# Fitting a minibinder to a beta-ketoacyl synthase-like domain

A site that mixes greasy helical surfaces with polar loops and a strand poses a chemical problem: a binder must cover the nonpolar side chains without stripping water from polar groups it cannot partner. Here the site belongs to a beta-ketoacyl synthase-like N-terminal domain-containing protein from Actinomycetes.

Target sequence: MPIELVTLARGRSESDDLTSAGRRTTSFYADPAAWLVVAAVEDALARAPEKVRGEPERIGALAVSDHGTRHTMSSVAATAGRGRVSPLRFAGASPGSLAGLLCIALGFRGPSLLVSMRPDRAHAVMELIASDWLATGQCRYVAVAEHTVTGDAHTVSGRILGRDGD

Starting 75-residue minibinder: DKVDLDKETKEDLIELFQEQYDEFAEIADENNDKIARFLAKLIAQAIDYLKSWKNGDKDYIFHSFDSEEDYDIFR

This is the structural model for those sequences.
Amino acid sequence: MPIELVTLARGRSESDDLTSAGRRTTSFYADPAAWLVVAAVEDALARAPEKVRGEPERIGALAVSDHGTRHTMSSVAATAGRGRVSPLRFAGASPGSLAGLLCIALGFRGPSLLVSMRPDRAHAVMELIASDWLATGQCRYVAVAEHTVTGDAHTVSGRILGRDGD
Amino acid sequence: DKVDLDKETKEDLIELFQEQYDEFAEIADENNDKIARFLAKLIAQAIDYLKSWKNGDKDYIFHSFDSEEDYDIFR
């Protein structure tokens, strides 16, 4: 029997200038779109029941973005052939980092996955994935982030999903 | 930008990413360096993404951090 999903909280982030969404760290580089995802999920978590915030290790991370890490890819392409590109920037070009940064920054230890699709086409596949993770006990909650780009405007909608009746 | 992600640029990027992958993989193997191993895994995902980018139908590309050990590196 498929499980029913319940949305426990919603959040949102946006930027007209993607580079302003980035955060500086000393231990790794992440694409500013990944930081925009973190911001949306932080916003959702702030509105979630306290039990969710008390169990970050039981949250899975699911992101959808067609655009992905294109900012970082373009940055590497722009400097290829001359000047050295930081090795960390190559790693930060991994599109999985849009979901994986949630694990690093927010302490999620459930599964993490980026689906490289337009968000308006991804709702059914994301529900199937989130349902599978919850039904098989891989996590207790799923943070879902949908990253949409219109011109220079980047928007992420975030949701915290759980099982109905849990 | 004169370096667009057309076919030729993408092939050059894949080669450049492959070279960086090889460096981190060597460091990881020689020094048993968990950070280098993780960075190599991320670069491999970026290469996979680049290779799938040009094809028409690629709506289902899945990329993730794949193990709990990877997350412990950044604690």

All structures and binding outcomes here are computed predictions, and none has been measured. Each mutant is built on the running best, initially the starting design, and every substitution is in the binder.

## Helices 3 and 2 and the strand between them

In p.Asp70Leu, the residue replaced is a helix 3 aspartate with no consistent target contact. Predicted binding is improved, and this mutant becomes the running best. Leu70 rests against target Gly100 and Ile104, probably covering a nonpolar patch that a carboxylate cannot use.

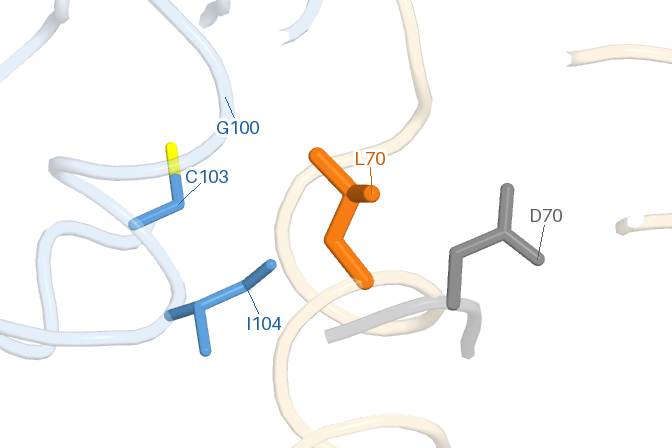
The p.Asp70Leu site, with the old side chain gray, the new one orange, and target Gly100, Cys103 and Ile104 blue. Here and below, any dashes link polar atoms that lie close in one sampled model; the text counts only contacts that most of the models share.

On helix 2, p.Gln45Leu replaces an amide that hydrogen-bonds to target Ser94 and the backbone of target Gly96. The mutant is expected to be a much weaker binder and is dropped. Leucine only grazes target Ser94, and the loss of both hydrogen bonds likely outweighs the polar contacts gained elsewhere.

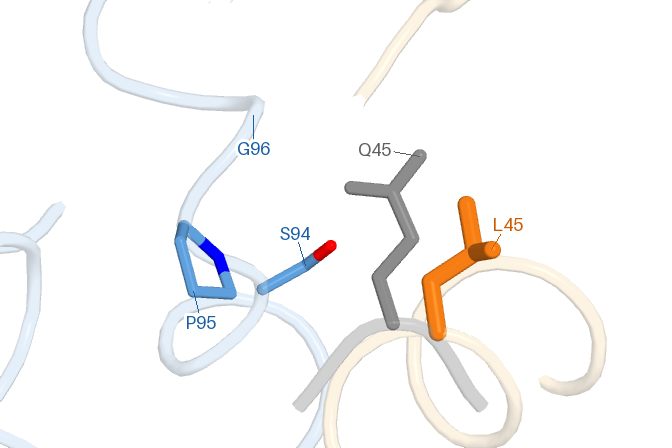
The p.Gln45Leu substitution beside target Ser94, Pro95 and Gly96.

The mutant p.Ile43Leu + p.Leu50Phe + p.Ile61Ser alters two helix 2 residues, touching target Phe90 and Met73 respectively, and a strand residue whose backbone pairs with target Ser116. It is predicted to bind worse and is not kept. All three positions retain those partners, but binder Gln45 loses its bond to target Ser94, among other shifts. Serine may support a strand less well than isoleucine, though no single substitution can be blamed.

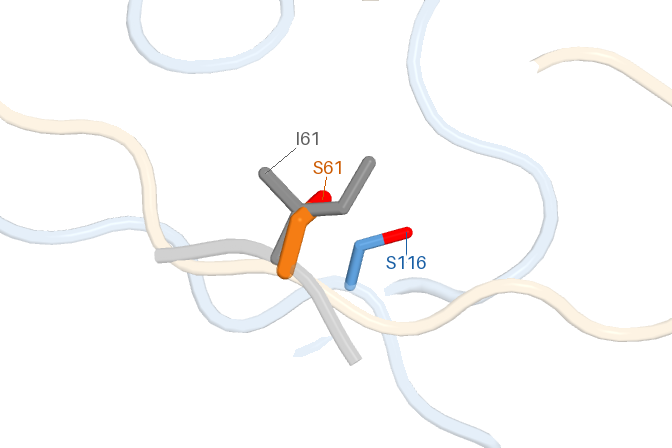
The p.Ile61Ser substitution with target Ser116.

With p.Ala46Leu, a branched side chain replaces the helix 2 methyl that sits against target Ala93. The predicted effect is strongly negative, so alanine stays. The binder can no longer be placed reliably, which suggests that the helix approaches too closely here to admit leucine.

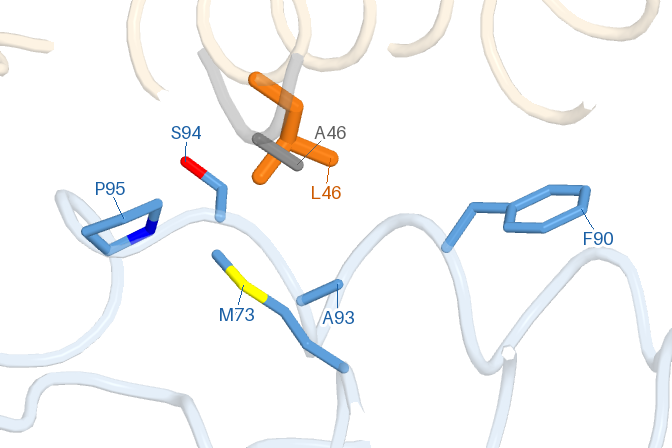
The p.Ala46Leu substitution among target Met73, Phe90, Ala93, Ser94 and Pro95.

In the loop before the strand, p.Asp59Thr changes a residue that just brushes target Ser116. Predicted binding is greatly reduced, and aspartate is retained. Threonine makes the same glancing contact, which explains little. Binder Lys58 now lies against target Arg121, however, so repulsion between positive charges may contribute.

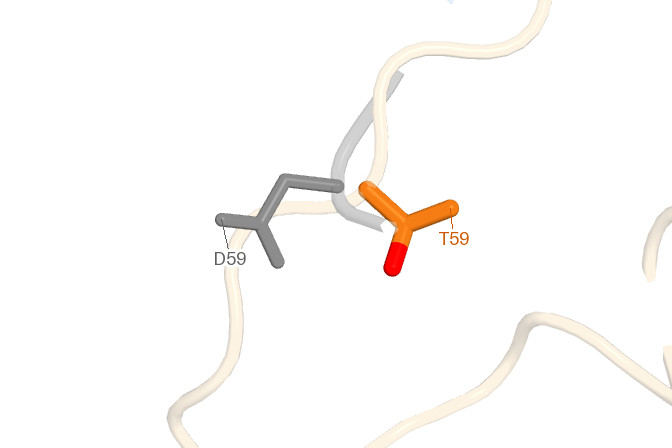
The p.Asp59Thr substitution, with no target residue near enough to draw.

Back on helix 2, p.Tyr49Gln removes a tyrosine that lies against target Arg70, Met73 and Pro95 and hydrogen-bonds to that arginine and the backbone of target Asp66 and His67. This mutant is predicted to bind better and becomes the running best. Gln49 keeps the contact with target Pro95 and bonds to both the side chain and backbone of target Thr69, while binder Phe17 and Trp53 gain contact with target Met73. A smaller polar group seems to suit this loop and may let its neighbours settle closer.

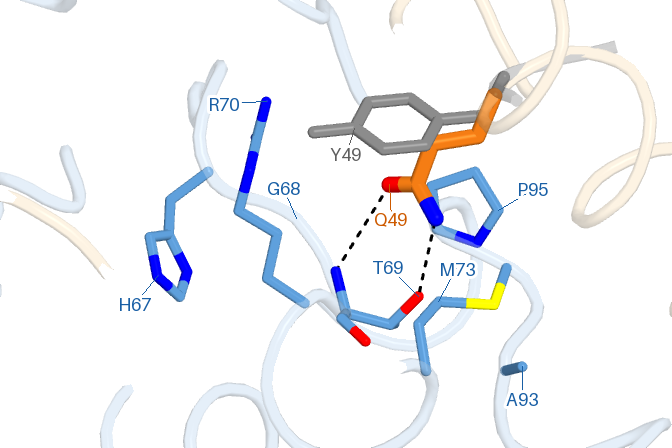
The p.Tyr49Gln substitution with target His67, Thr69, Arg70, Met73 and Pro95.

## Helix 1 and the target's helical face

The conservative p.Leu16Ile changes a helix 1 residue touching target Phe90. It is predicted to impair binding and is discarded. Isoleucine touches the same ring, so the contacts offer no explanation; its beta branch may simply suit a helix less well.

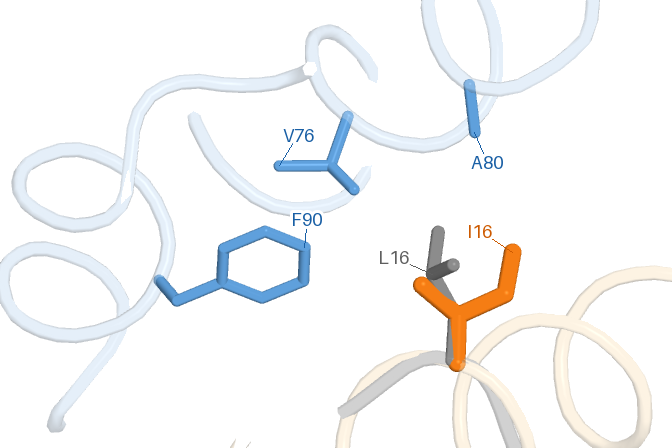
The p.Leu16Ile substitution near target Val76, Ala80 and Phe90.

One turn earlier, p.Leu13Gln replaces a leucine nestled against target Met73, Val76 and Ala77. Predicted binding is sharply reduced, and leucine stays. No dependable binding arrangement emerges, plausibly because an amide gives up water here and finds only nonpolar side chains in return.

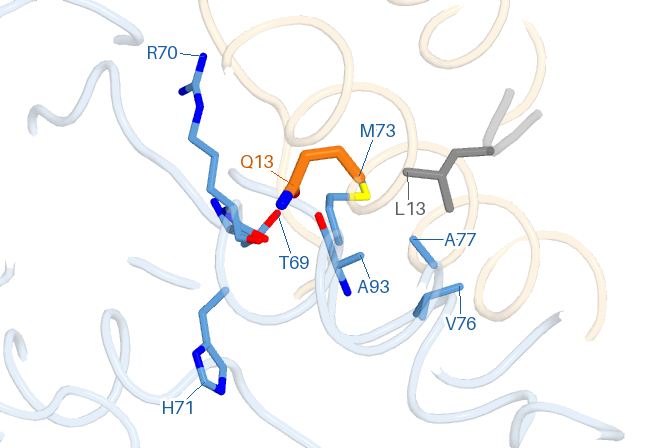
The p.Leu13Gln mutant overlaid on the earlier design's pose, near target Met73, Val76 and Ala77.

The mutant p.Leu5Glu + p.Phe17Tyr + p.Gln20Asn + p.Glu68Val ranges more widely. In the binder, loop residue Leu5 touches target Ser74; on helix 1, Phe17 meets target Met73, Val76, Phe90 and Ala93, and Gln20 meets target Pro87 and Phe90; on helix 3, Glu68 forms a salt bridge with target Arg109. The mutant is expected to be a far weaker binder and is rejected. Its placement is uncertain. Added polarity on the helical face, a shorter amide or removal of the salt bridge could each contribute.

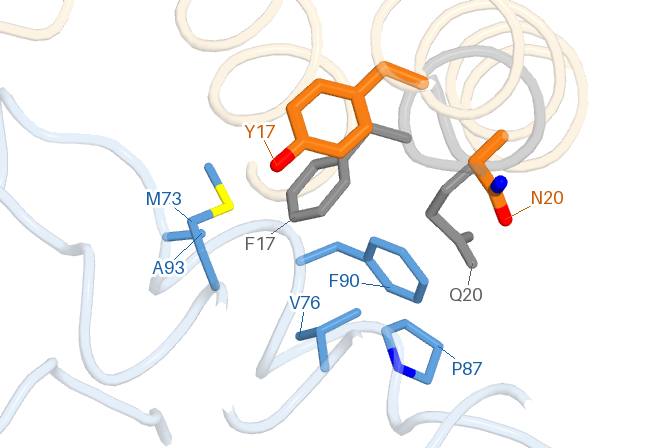
The mutant carrying p.Phe17Tyr + p.Gln20Asn overlaid on the earlier design's pose, with target Met73, Val76, Pro87, Phe90 and Ala93.

## Where helices 2 and 3 meet the target's loops

Now p.Gln45Leu recurs with Gln49 present, where binder Gln45 lies against target Ser94 and Pro95 and bonds to that serine and the target Gly96 backbone. The predicted effect is again strongly negative, and glutamine stays. This time the complex cannot be modelled with confidence. The agreement between backgrounds suggests that the amide's hydrogen bonding matters.

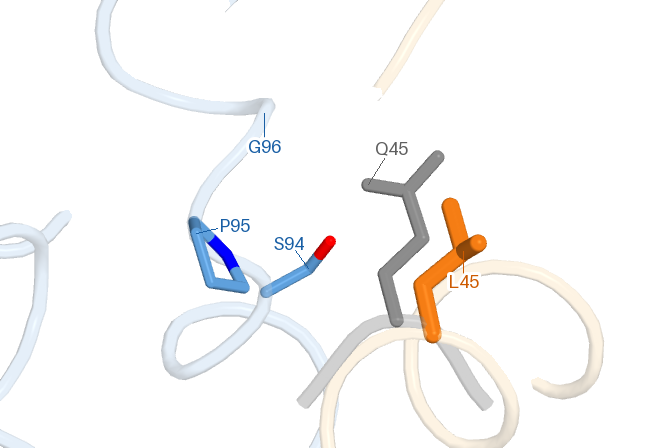
The p.Gln45Leu substitution with target Ser94, Pro95 and Gly96.

On helix 3, p.Ser67Pro replaces a serine that touches target Cys103 and Arg109 and bonds to the backbone of target Arg109 and Gly110. It is predicted to impair binding severely and is dropped. The model gives no trustworthy new contacts, but proline has neither a hydroxyl nor a backbone NH, so it probably cannot reproduce those bonds.

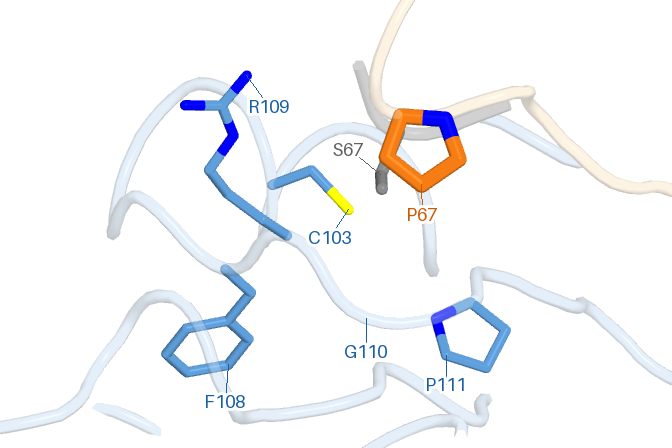
The p.Ser67Pro substitution beside target Cys103, Arg109 and Gly110.

The substitution p.Gln49Met exchanges the amide bonded to target Thr69 for a thioether of similar size. The mutant is predicted to bind much worse, so Gln49 remains. Methionine still touches target Pro95 but makes no bond to target Thr69, and the binder also loses backbone bonds to target Ser112 and Ser116. Filling the space is apparently not enough.

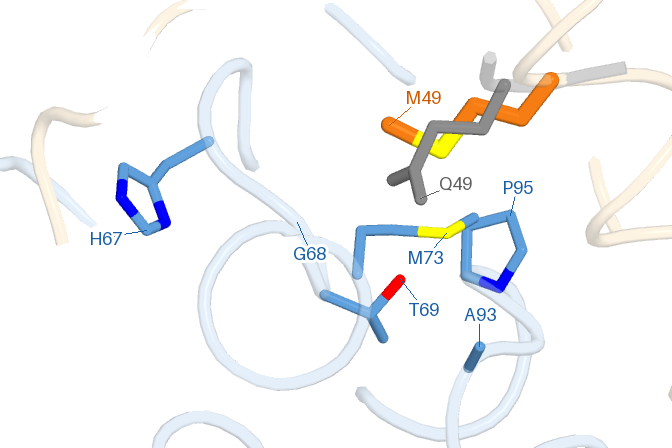
The p.Gln49Met substitution near target Thr69, Met73, Ala93 and Pro95.

In p.Gln20Glu + p.Gln49Leu + p.Ser67His, the first glutamine touches target Pro87 and Phe90, the second bonds to target Thr69, and the serine bonds to the backbone of target Arg109 and Gly110. Predicted binding is greatly reduced, and none of these substitutions is kept. The binder's position is unresolved. Leucine may share methionine's shortcoming, but the new charge or the bulkier histidine could also be responsible.

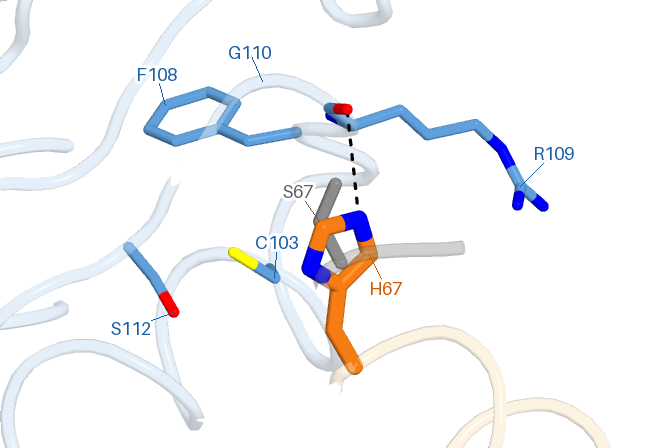
The mutant carrying p.Ser67His overlaid on the earlier design's pose, beside target Cys103, Arg109 and Gly110.

## The paired strands and the interface rim

The mutant p.Phe62Tyr + p.His63Pro + p.Ser64Gly rewrites the end of the binder's strand. Binder Phe62 lies against target Leu113 and Val115, His63 touches target Pro95 and pairs with the target Leu114 backbone, and binder Ser64 skims target Ser112 and Leu113. The predicted effect is positive, and all three substitutions enter the running best.

The strand pairing shifts by one residue. Binder Tyr60 takes over from Ile61 opposite target Ser116, while Tyr62 pairs with target Leu114 and also touches target Pro95 and Ser116. Binder Pro63 makes only light contact, and Gly64 forms a backbone bond with target Ser112. The new register may fit better, but the credit belongs to the group.

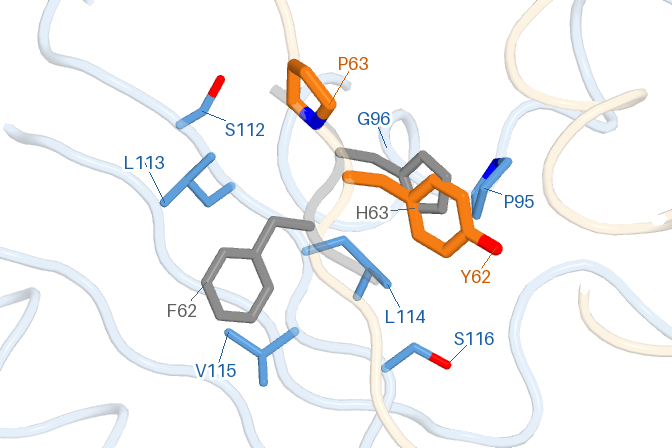
The p.Phe62Tyr + p.His63Pro substitutions with target Pro95, Gly96 and Ser112 through Ser116.

The substitutions in p.Asp1Asn + p.Ile43Thr + p.Ser52Val + p.Tyr71Lys are scattered. Binder Asp1 sits near the like-charged target Asp152; on helix 2, Ile43 touches target Phe90 and Ala91 while Ser52 has no regular partner; on helix 3, Tyr71 leans on target Arg109. The mutant is expected to be a stronger binder and becomes the running best.

Asn1 lightly touches target His71, Thr43 only skims the isoleucine's partners, and neither Val52 nor Lys71 makes lasting contact. Binder Leu70 gains target Cys103, while Gln49 loses its bond to the target Thr69 backbone. Relief of charge repulsion may help, but the contacts do not clearly explain the gain.

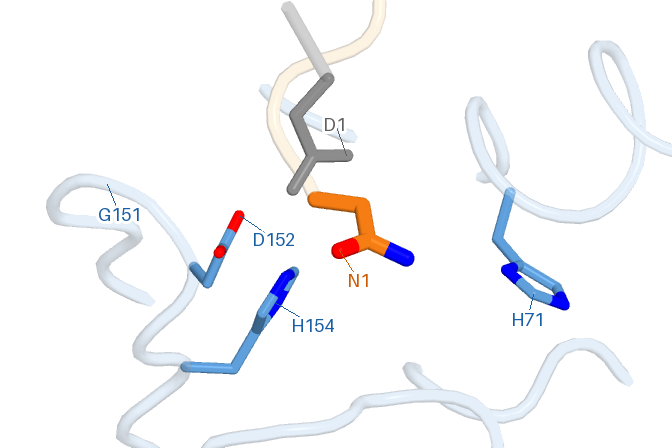
The p.Asp1Asn site, with the old binder overlaid on the new pose, near target His71, Gly151, Asp152 and His154.

## The whole interface

The overall best carries p.Asp1Asn + p.Ile43Thr + p.Tyr49Gln + p.Ser52Val + p.Phe62Tyr + p.His63Pro + p.Ser64Gly + p.Asp70Leu + p.Tyr71Lys. It is predicted to bind far better than the starting design, with a confidently modelled interface.

Final sequence: NKVDLDKETKEDLIELFQEQYDEFAEIADENNDKIARFLAKLTAQAIDQLKVWKNGDKDYIYPGFDSEELKDIFR

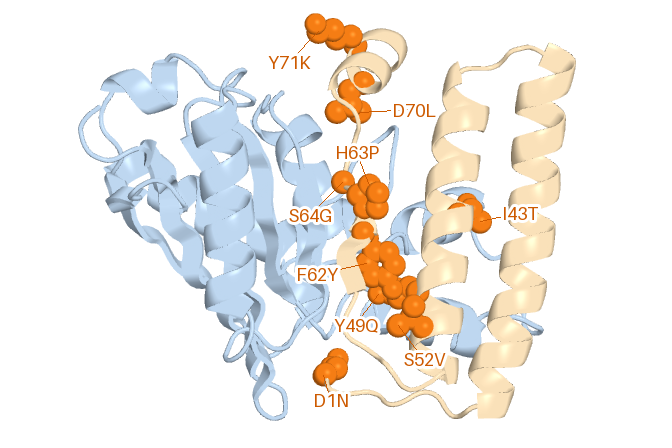
The final complex, with the target pale blue, the binder pale orange and side chains that differ from the start as orange spheres.

The predictions favor nonpolar cover for the target's helices: binder Leu13, Leu16 and Phe17 over target Met73, Val76, Ala77 and Phe90, and binder Phe65, Leu70 and Phe74 around target Ile104. Between these patches they favor a small residue at binder position 46 and glutamines at 45 and 49, which bond to the target Gly96 backbone and target Thr69 respectively. They also favor backbone pairing along target Ser112 to Ser116, supplied by binder Tyr60, Tyr62 and Gly64, and a small hydrogen-bonding residue like binder Ser67 beside target Arg109.

They argue against bulk at binder position 46, polarity at 13, proline at 67 and nonpolar replacements for Gln45 or Gln49, and, for less evident reasons, against isoleucine at 16 and threonine at 59.